A histidine on a helix of the target, a VapC45 PIN-like domain-containing protein from Dyadobacter, met both CDR1 and CDR3 of the starting nanobody.

Target sequence: MNRIYIDENISPHLASGLHILERPNGDAFEVLSIESVFGRGALDEDWLPKIGKEKGVVITQDLNIHRTRRQRELFEEHHVGVFFLSPPSKTGYQYWEMVEQIIKRWREIKKLSKGNRPFAYRCTSRSTDFERL

Starting nanobody, numbered sequentially: QVQLQESGGGLVQAGGSLRLSCAASGTTFSDNPTGWYRQAPGKERELVASIIYLDRTNYADSVKGRFTISRDNAKNTVYLQMNSLKPEDTAVYYCAVLAPESPGSGKYAYYWGQGTQVTVSS

Predicted starting complex, target first:
């Protein structure tokens, strides 16, 4: 089972929607929300070891350079794969813009999610493909 | 406006059971991530159990096999069945739902109940 977690800076409803879309697909992907599994306000250092043990993947927004740098270091330490979505502004993607970004990239996300951990990828709204970091 | 009201707390002996209820108005549990949290004295609030779309559930490790979250969509109510209670389960229990701040806004907020005290004696 390939588990992809939606980070707290992206709506948990998107995780539910992607999971439902994946149910009939038969390729063994499960989509979860960090907030729904670990609770709102759970610290990265508390949940990352658990996700790392299952070779999980996280999708998150790149809203703050210091948080993003710290997350990348933690993800590498705990053998977690991560996809950073870098919005064009510090306020982040609006709800439906985030839906569009993830849906159009979903095939690439699933392909890259099968790679060896750790990994880190990034894209902007203008990117054709994810860039490995 | 979104309002949540917990009930069913109380004092119970270790090994006993309680069932918590949380009724909502101004939103629905069936479409929104919903959960039970607890806060013991001097500790941070922690997730106990959650239920999301299609009745997918998650549990904290400390309560797996003892607690069950469920919901009744017709009553717009979520439940926490707590069995085999231990003194360390003593806490104020809160229900919470993640719901839109306004229709179509694309912005979401957690709404919390007032809490219900659960006390488990040795």
């Amino acid at each position: 089972m390939n588990r992809i977690y939606i980070d707290e800076n992206i709506s948990p409803h998107l995780a539910s929607g992607l999971h439902i879309l994946e149910r009939p697909n038969g390729d063994a992907f499960e989509v979860l929300s960090i907030e729904s599994v670990f609770g709102r306000g759970a610290l990265d250092e508390d949940w990352l070891p658990k996700i790392g043990k299952e070779k999980g993947v996280v999708i998150t927004q790149d809203l703050n350079i210091h948080r993003t740098r710290r997350q990348r270091e933690l993800f590498e330490e705990h053998h977690v794969g991560v996809f950073f979505l870098s919005p064009p502004s510090k306020t982040g993607y609006q709800y439906w813009e985030m839906v569009e970004q993830i849906i159009k990239r979903w095939r690439e996300i699933k392909k890259l999610s099968k790679g060896n951990r750790p990994f880190a990828y990034r894209c902007t709204s203008r990117s054709t493909d994810f860039e490995r970091l | 406006q979104v309002q949540l009201q917990e009930s069913g707390g109380g004092l119970v002996q270790a090994g006993g059971s309680l069932r918590l209820s949380c009724a909502a108005s101004g939103t629905t549990f069936s479409d929104n991530p919903t959960g039970w949290y607890r806060q013991a004295p001097g500790k941070e609030r922690e997730l106990v159990a959650s239920i999301i779309y299609l009745d997918r559930t998650n549990y904290a490790d400390s309560v797996k096999g003892r607690f069950t979250i469920s919901r009744d969509n017709a009553k717009n109510t979520v439940y926490l069945q707590m069995n085999s209670l231990k003194p360390e389960d003593t806490a104020v229990y809160y229900c919470a739902v993640l719901a839109p701040e306004s229709p179509g806004s694309g912005k979401y907020a957690y709404y919390w109940g007032q809490g219900t005290q659960v006390t488990v004696s040795s």

All structures and binding outcomes here were computed, not measured. That histidine, His13, donated or accepted a hydrogen bond with the binder's Asn32. CDR2 lay along the target's Ile20 and Arg23, while framework residues Tyr37 and Leu47 covered its Phe38 to Arg40 stretch. Each candidate was compared with the baseline, the best design up to that point.

Tyr108Phe, in CDR3, was predicted to favor complex formation. Both rings rested against the target's His13 and Tyr95. The tyrosine hydroxyl had made no hydrogen bond to the target, so removing it may have avoided the cost of shielding a polar group from water. This became the baseline.

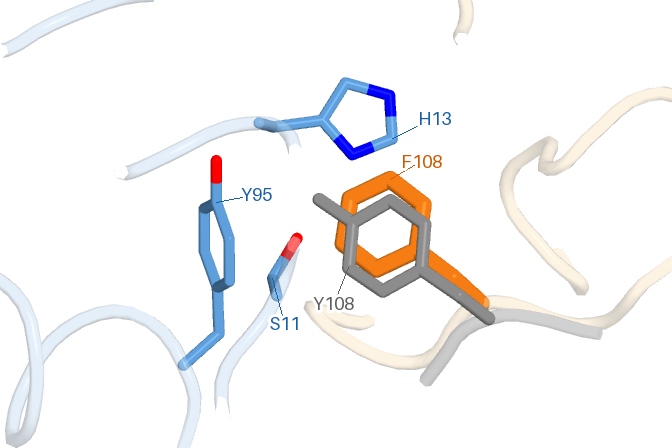
Tyr108Phe beside target Ser11, His13 and Tyr95, with the old side chain gray, the new one orange and target residues blue. Here and below, any dashes link polar atoms that lie close in one sampled model; the description keeps to bonds found in a majority of the models.

Leu54Asp in CDR2 and Leu98Asn in CDR3 together produced tighter predicted binding. Asp54 stayed against the target's Ile20 and turned a packing contact with Arg23 into a salt bridge. Asn98 kept the leucine's contacts with target Pro12 and His13, adding a hydrogen bond to Glu35 and another from its backbone to His13. The binder's Pro33 also reached Pro12. Both replacements were kept, though their separate contributions were unknown.

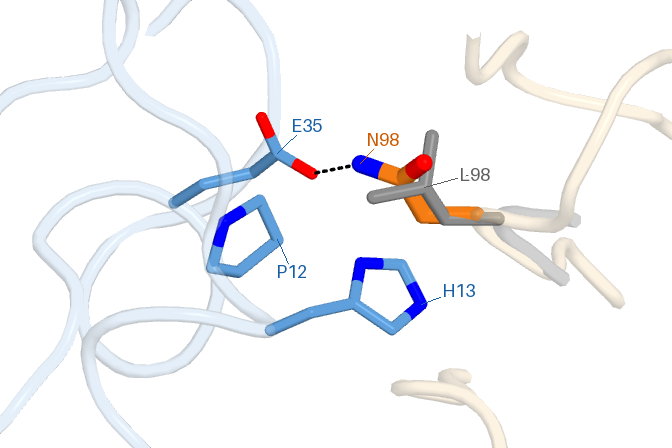
Leu98Asn with target Pro12, His13 and Glu35.

Carrying Pro33Asn in CDR1 and Asn98Val, the binder was impaired in modelled binding. Asn33 only grazed the target's Pro12 and His13, and Val98 retained just the packing on His13. The binder's Asp54 traded its salt bridge for a hydrogen bond to target Ser16. Either replacement could have been responsible, and neither was kept.

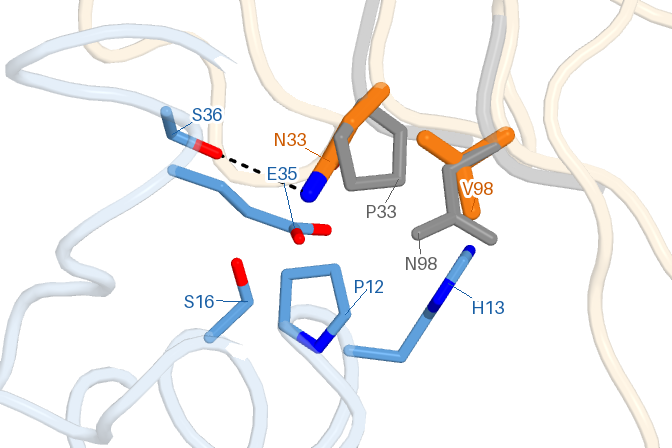
Pro33Asn and Asn98Val near target Pro12, His13 and Glu35.

Pro33Ile with Phe108Tyr gave what was probably a much worse binder. Both positions kept their partners, but the binder's Asn32 lost its hydrogen bond to target His13, and Asn98 its packing on Pro12 and His13. The restored hydroxyl had been unfavorable earlier, and the branched isoleucine may also have displaced its neighbors. The baseline stood.

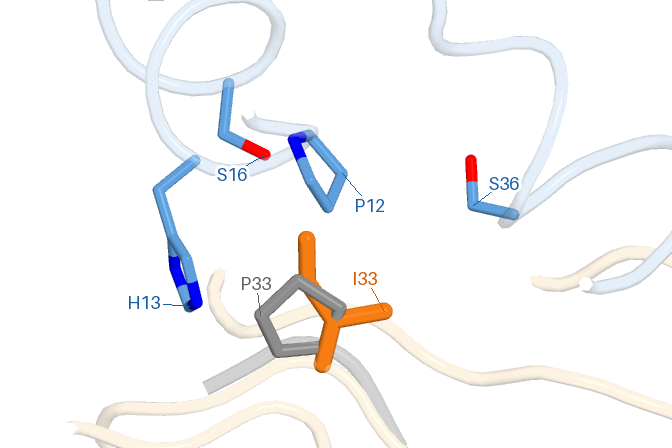
Pro33Ile near target Pro12 and His13.

Tyr110Phe, in CDR3, seemed to favor the modelled complex. Either ring lay against the target's Glu35 and Arg40. The starting design's hydrogen bond from Tyr110 to Glu35 was already absent from the baseline, so the hydroxyl was plausibly dispensable, although the unchanged contacts did not explain the gain. Phe110 was carried forward.

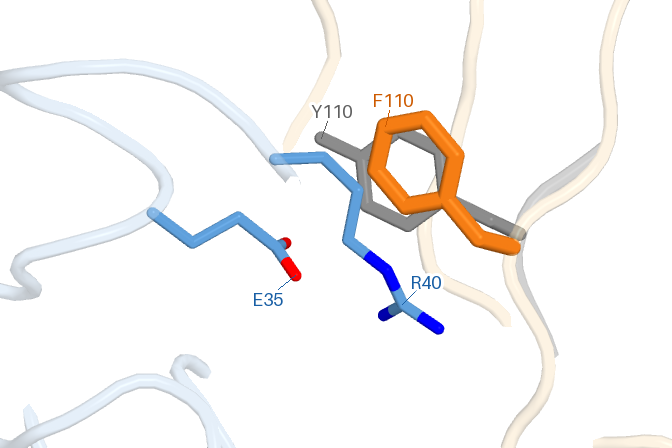
Tyr110Phe against target Glu35 and Arg40.

Ile52Arg, in CDR2, produced far looser predicted binding and was discarded. The isoleucine had only brushed the target's Ser16 and Ser36, yet with arginine the binder could not be placed reliably. A long, charged side chain perhaps had no room there.

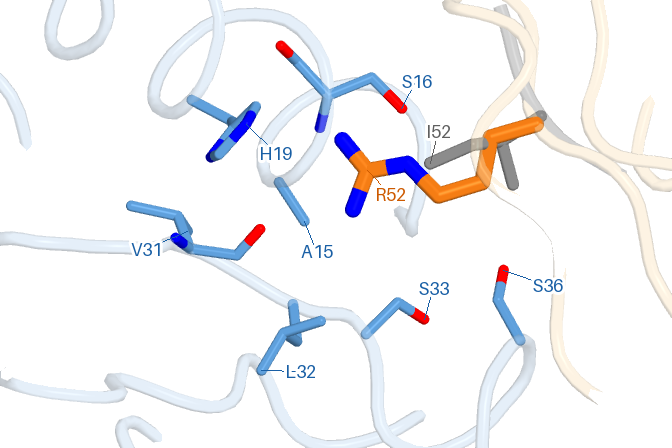
Ile52Arg laid onto the earlier design's pose, near target Ser16 and Ser36.

With Pro33Trp, the binder was severely impaired in computed binding. Proline had fitted against the target's Pro12 and His13, whereas tryptophan yielded no dependable arrangement of the complex. Its large indole ring may have overfilled the space, and proline was retained.

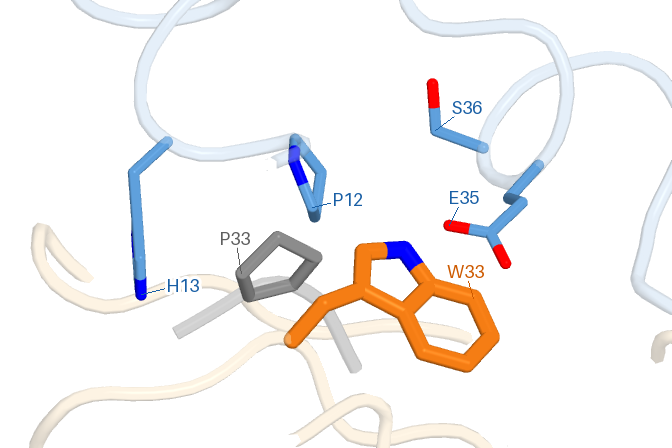
Pro33Trp near target Pro12 and His13.

Tyr53His, in CDR2, was probably a neutral change. Histidine leaned on the target's Ile20 as tyrosine had, suggesting that this contact did not need the larger ring. The baseline kept tyrosine.

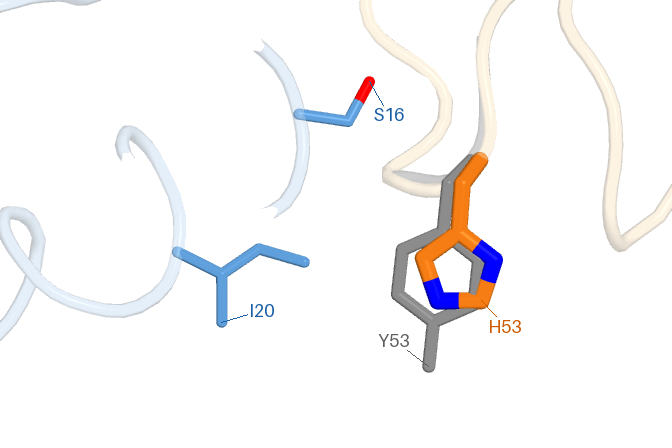
Tyr53His beside target Ser16 and Ile20.

Phe108Trp with Phe110Val was predicted to disfavor complex formation strongly. Trp108 left the target's His13 and Tyr95 for Ile10, Ser11 and Pro12, while the shorter Val110 touched Arg40 but no longer Glu35. The binder's Asp54 also lost its salt bridge, and Asn98 its packing on His13. Enlarging one side chain while shrinking the other apparently spoiled the fit, and both were dropped.

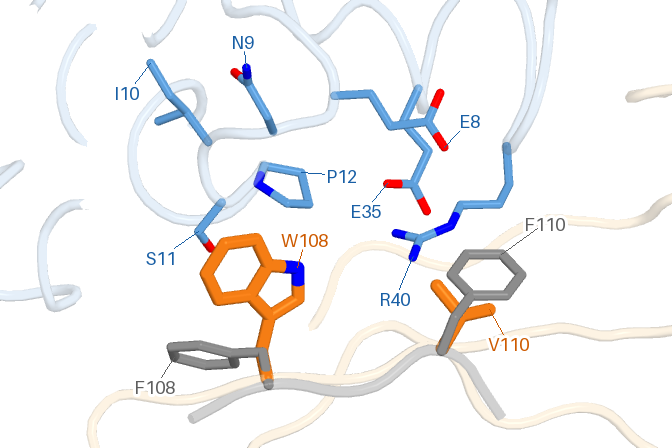
Phe108Trp and Phe110Val near target Ile10, Ser11, Pro12, Glu35 and Arg40.

Tyr53Gln produced tighter computed binding. Giving up the contact with target Ile20, glutamine packed against Ser16 and hydrogen-bonded to it, and the binder's Arg56 gained a hydrogen bond to target His19. A flexible amide seemingly reached a polar partner that neither ring had engaged. This became the baseline.

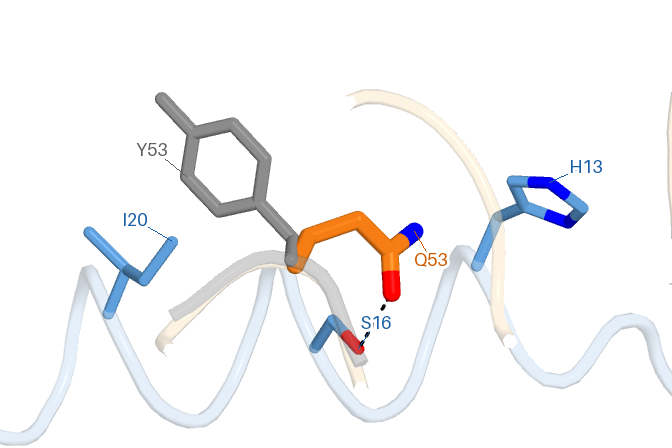
Tyr53Gln with target His13, Ser16 and Ile20.

Carrying Arg56Asn in CDR2, the binder was expected to bind less well. Arginine had formed a salt bridge with the target's Glu30 and hydrogen bonds to His19 and the Val31 backbone. Asparagine, short and neutral, scarcely reached His19, and the binder's Gln53 and Asp54 lost packing too. Length and charge both plausibly mattered, and arginine stayed.

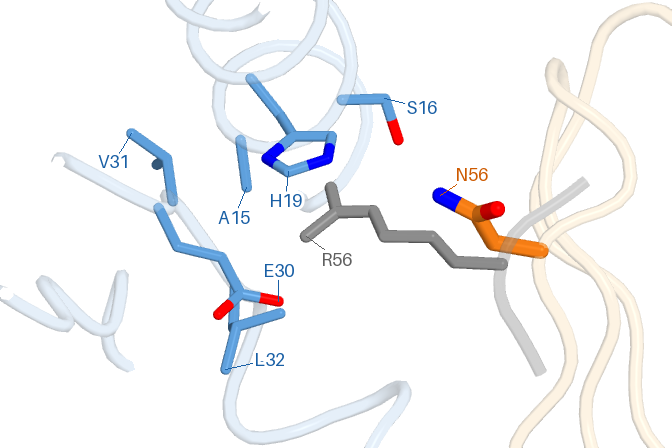
Arg56Asn near target His19, Glu30 and Val31.

Asn98Ile probably made a far worse binder and was set aside. No trustworthy pose emerged. Isoleucine could not reproduce asparagine's hydrogen bond to target Glu35, but neither could the original leucine, so branching close to the backbone may have added to the problem.

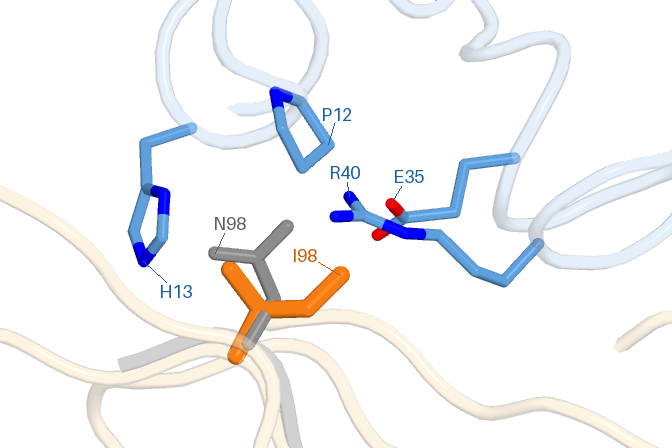
Asn98Ile laid onto the earlier design's pose, near target Pro12, His13 and Glu35.

Pro33Gln appeared to disfavor the predicted complex. Glutamine still touched the target's Pro12 but lost His13. Proline's compact, rigid ring presumably fitted both better, and it remained.

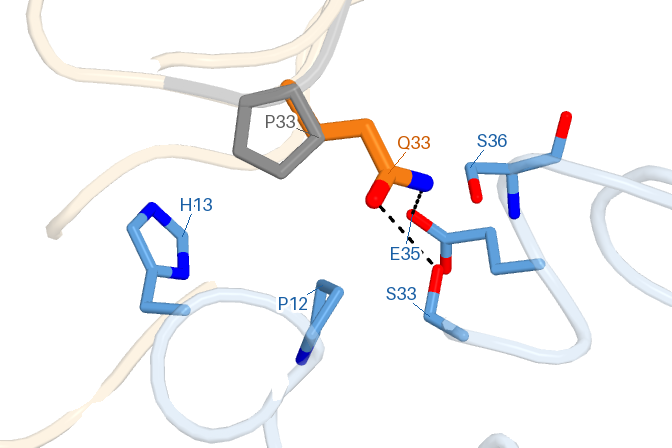
Pro33Gln near target Pro12 and His13.

Asn98Asp produced roughly equivalent predicted binding. Aspartate preserved the packing on target Pro12 and His13 and the backbone hydrogen bond. It gained a salt bridge with Arg40 but put a negative charge beside Glu35, effects that may have cancelled. The baseline kept asparagine.

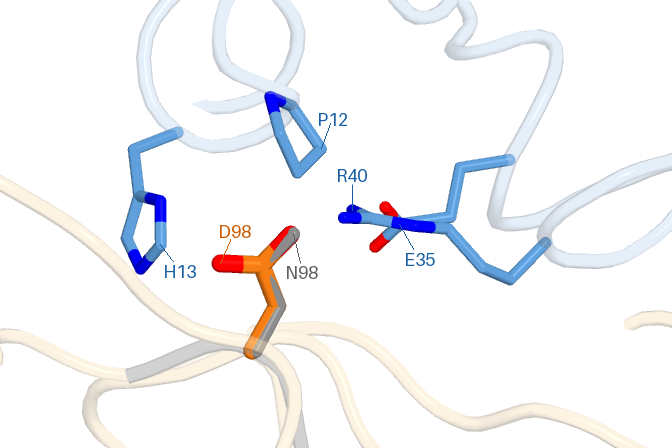
Asn98Asp with target Pro12, His13, Glu35 and Arg40.

With Gln53Gly and Phe110Arg, the binder was greatly impaired in modelled binding and had no reliable pose. Glycine removed the side chain that had bonded to target Ser16, and arginine replaced a ring with a positive charge that target Arg40 might repel. Their effects could not be separated, and neither was adopted.

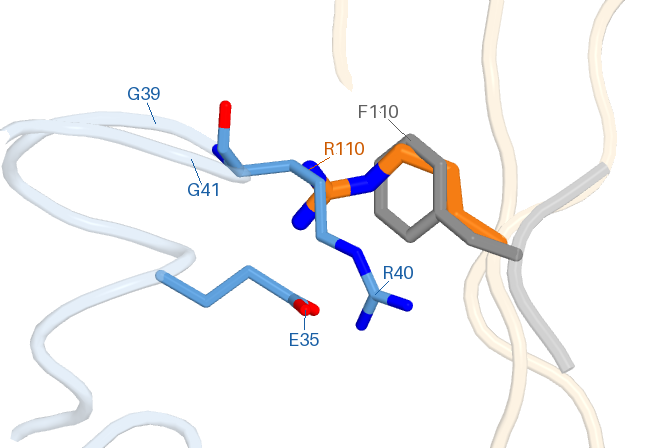
Phe110Arg laid onto the earlier design's pose, near target Glu35 and Arg40.

The best design combined Tyr53Gln, Leu54Asp, Leu98Asn, Tyr108Phe and Tyr110Phe. It had a confidently modelled interface and was predicted to bind far better than the starting nanobody.

Final sequence: QVQLQESGGGLVQAGGSLRLSCAASGTTFSDNPTGWYRQAPGKERELVASIIQDDRTNYADSVKGRFTISRDNAKNTVYLQMNSLKPEDTAVYYCAVNAPESPGSGKFAFYWGQGTQVTVSS

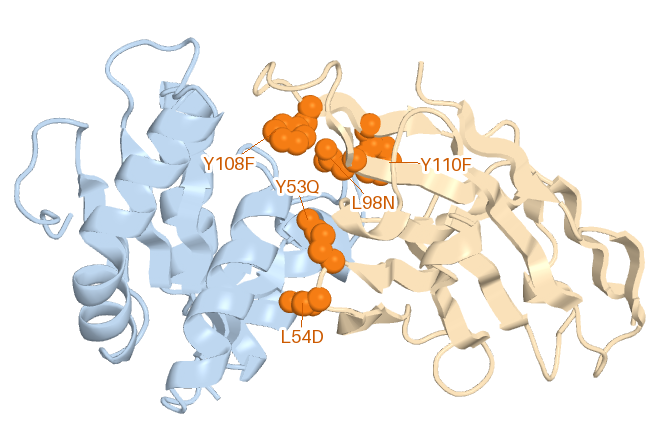
The final complex, with the target pale blue, the binder pale orange and side chains differing from the start as orange spheres.

The predictions favored a close fit around the target's Pro12 and His13, supplied by the binder's Asn32, a compact Pro33 and a small polar residue at 98, either asparagine or aspartate. They preferred phenylalanine to tyrosine at binder position 108, against His13 and Tyr95, and at 110, against Glu35 and Arg40. In CDR2, they favored glutamine at 53 for target Ser16 and arginine at 56 for His19, Glu30 and Val31. Asp54 was less certain, since it arrived in a pair and its salt bridge was absent from the final model. The binder's Tyr37, Leu47, Ser50 and Asn58 covered target Ser36 to Arg40 but were never varied. The models argued against larger residues at binder position 33, arginine at 52, a short neutral side chain at 56 and isoleucine at 98. Tryptophan at 108, glycine at 53 and valine or arginine at 110 also warranted caution, though each fared poorly only as part of a pair.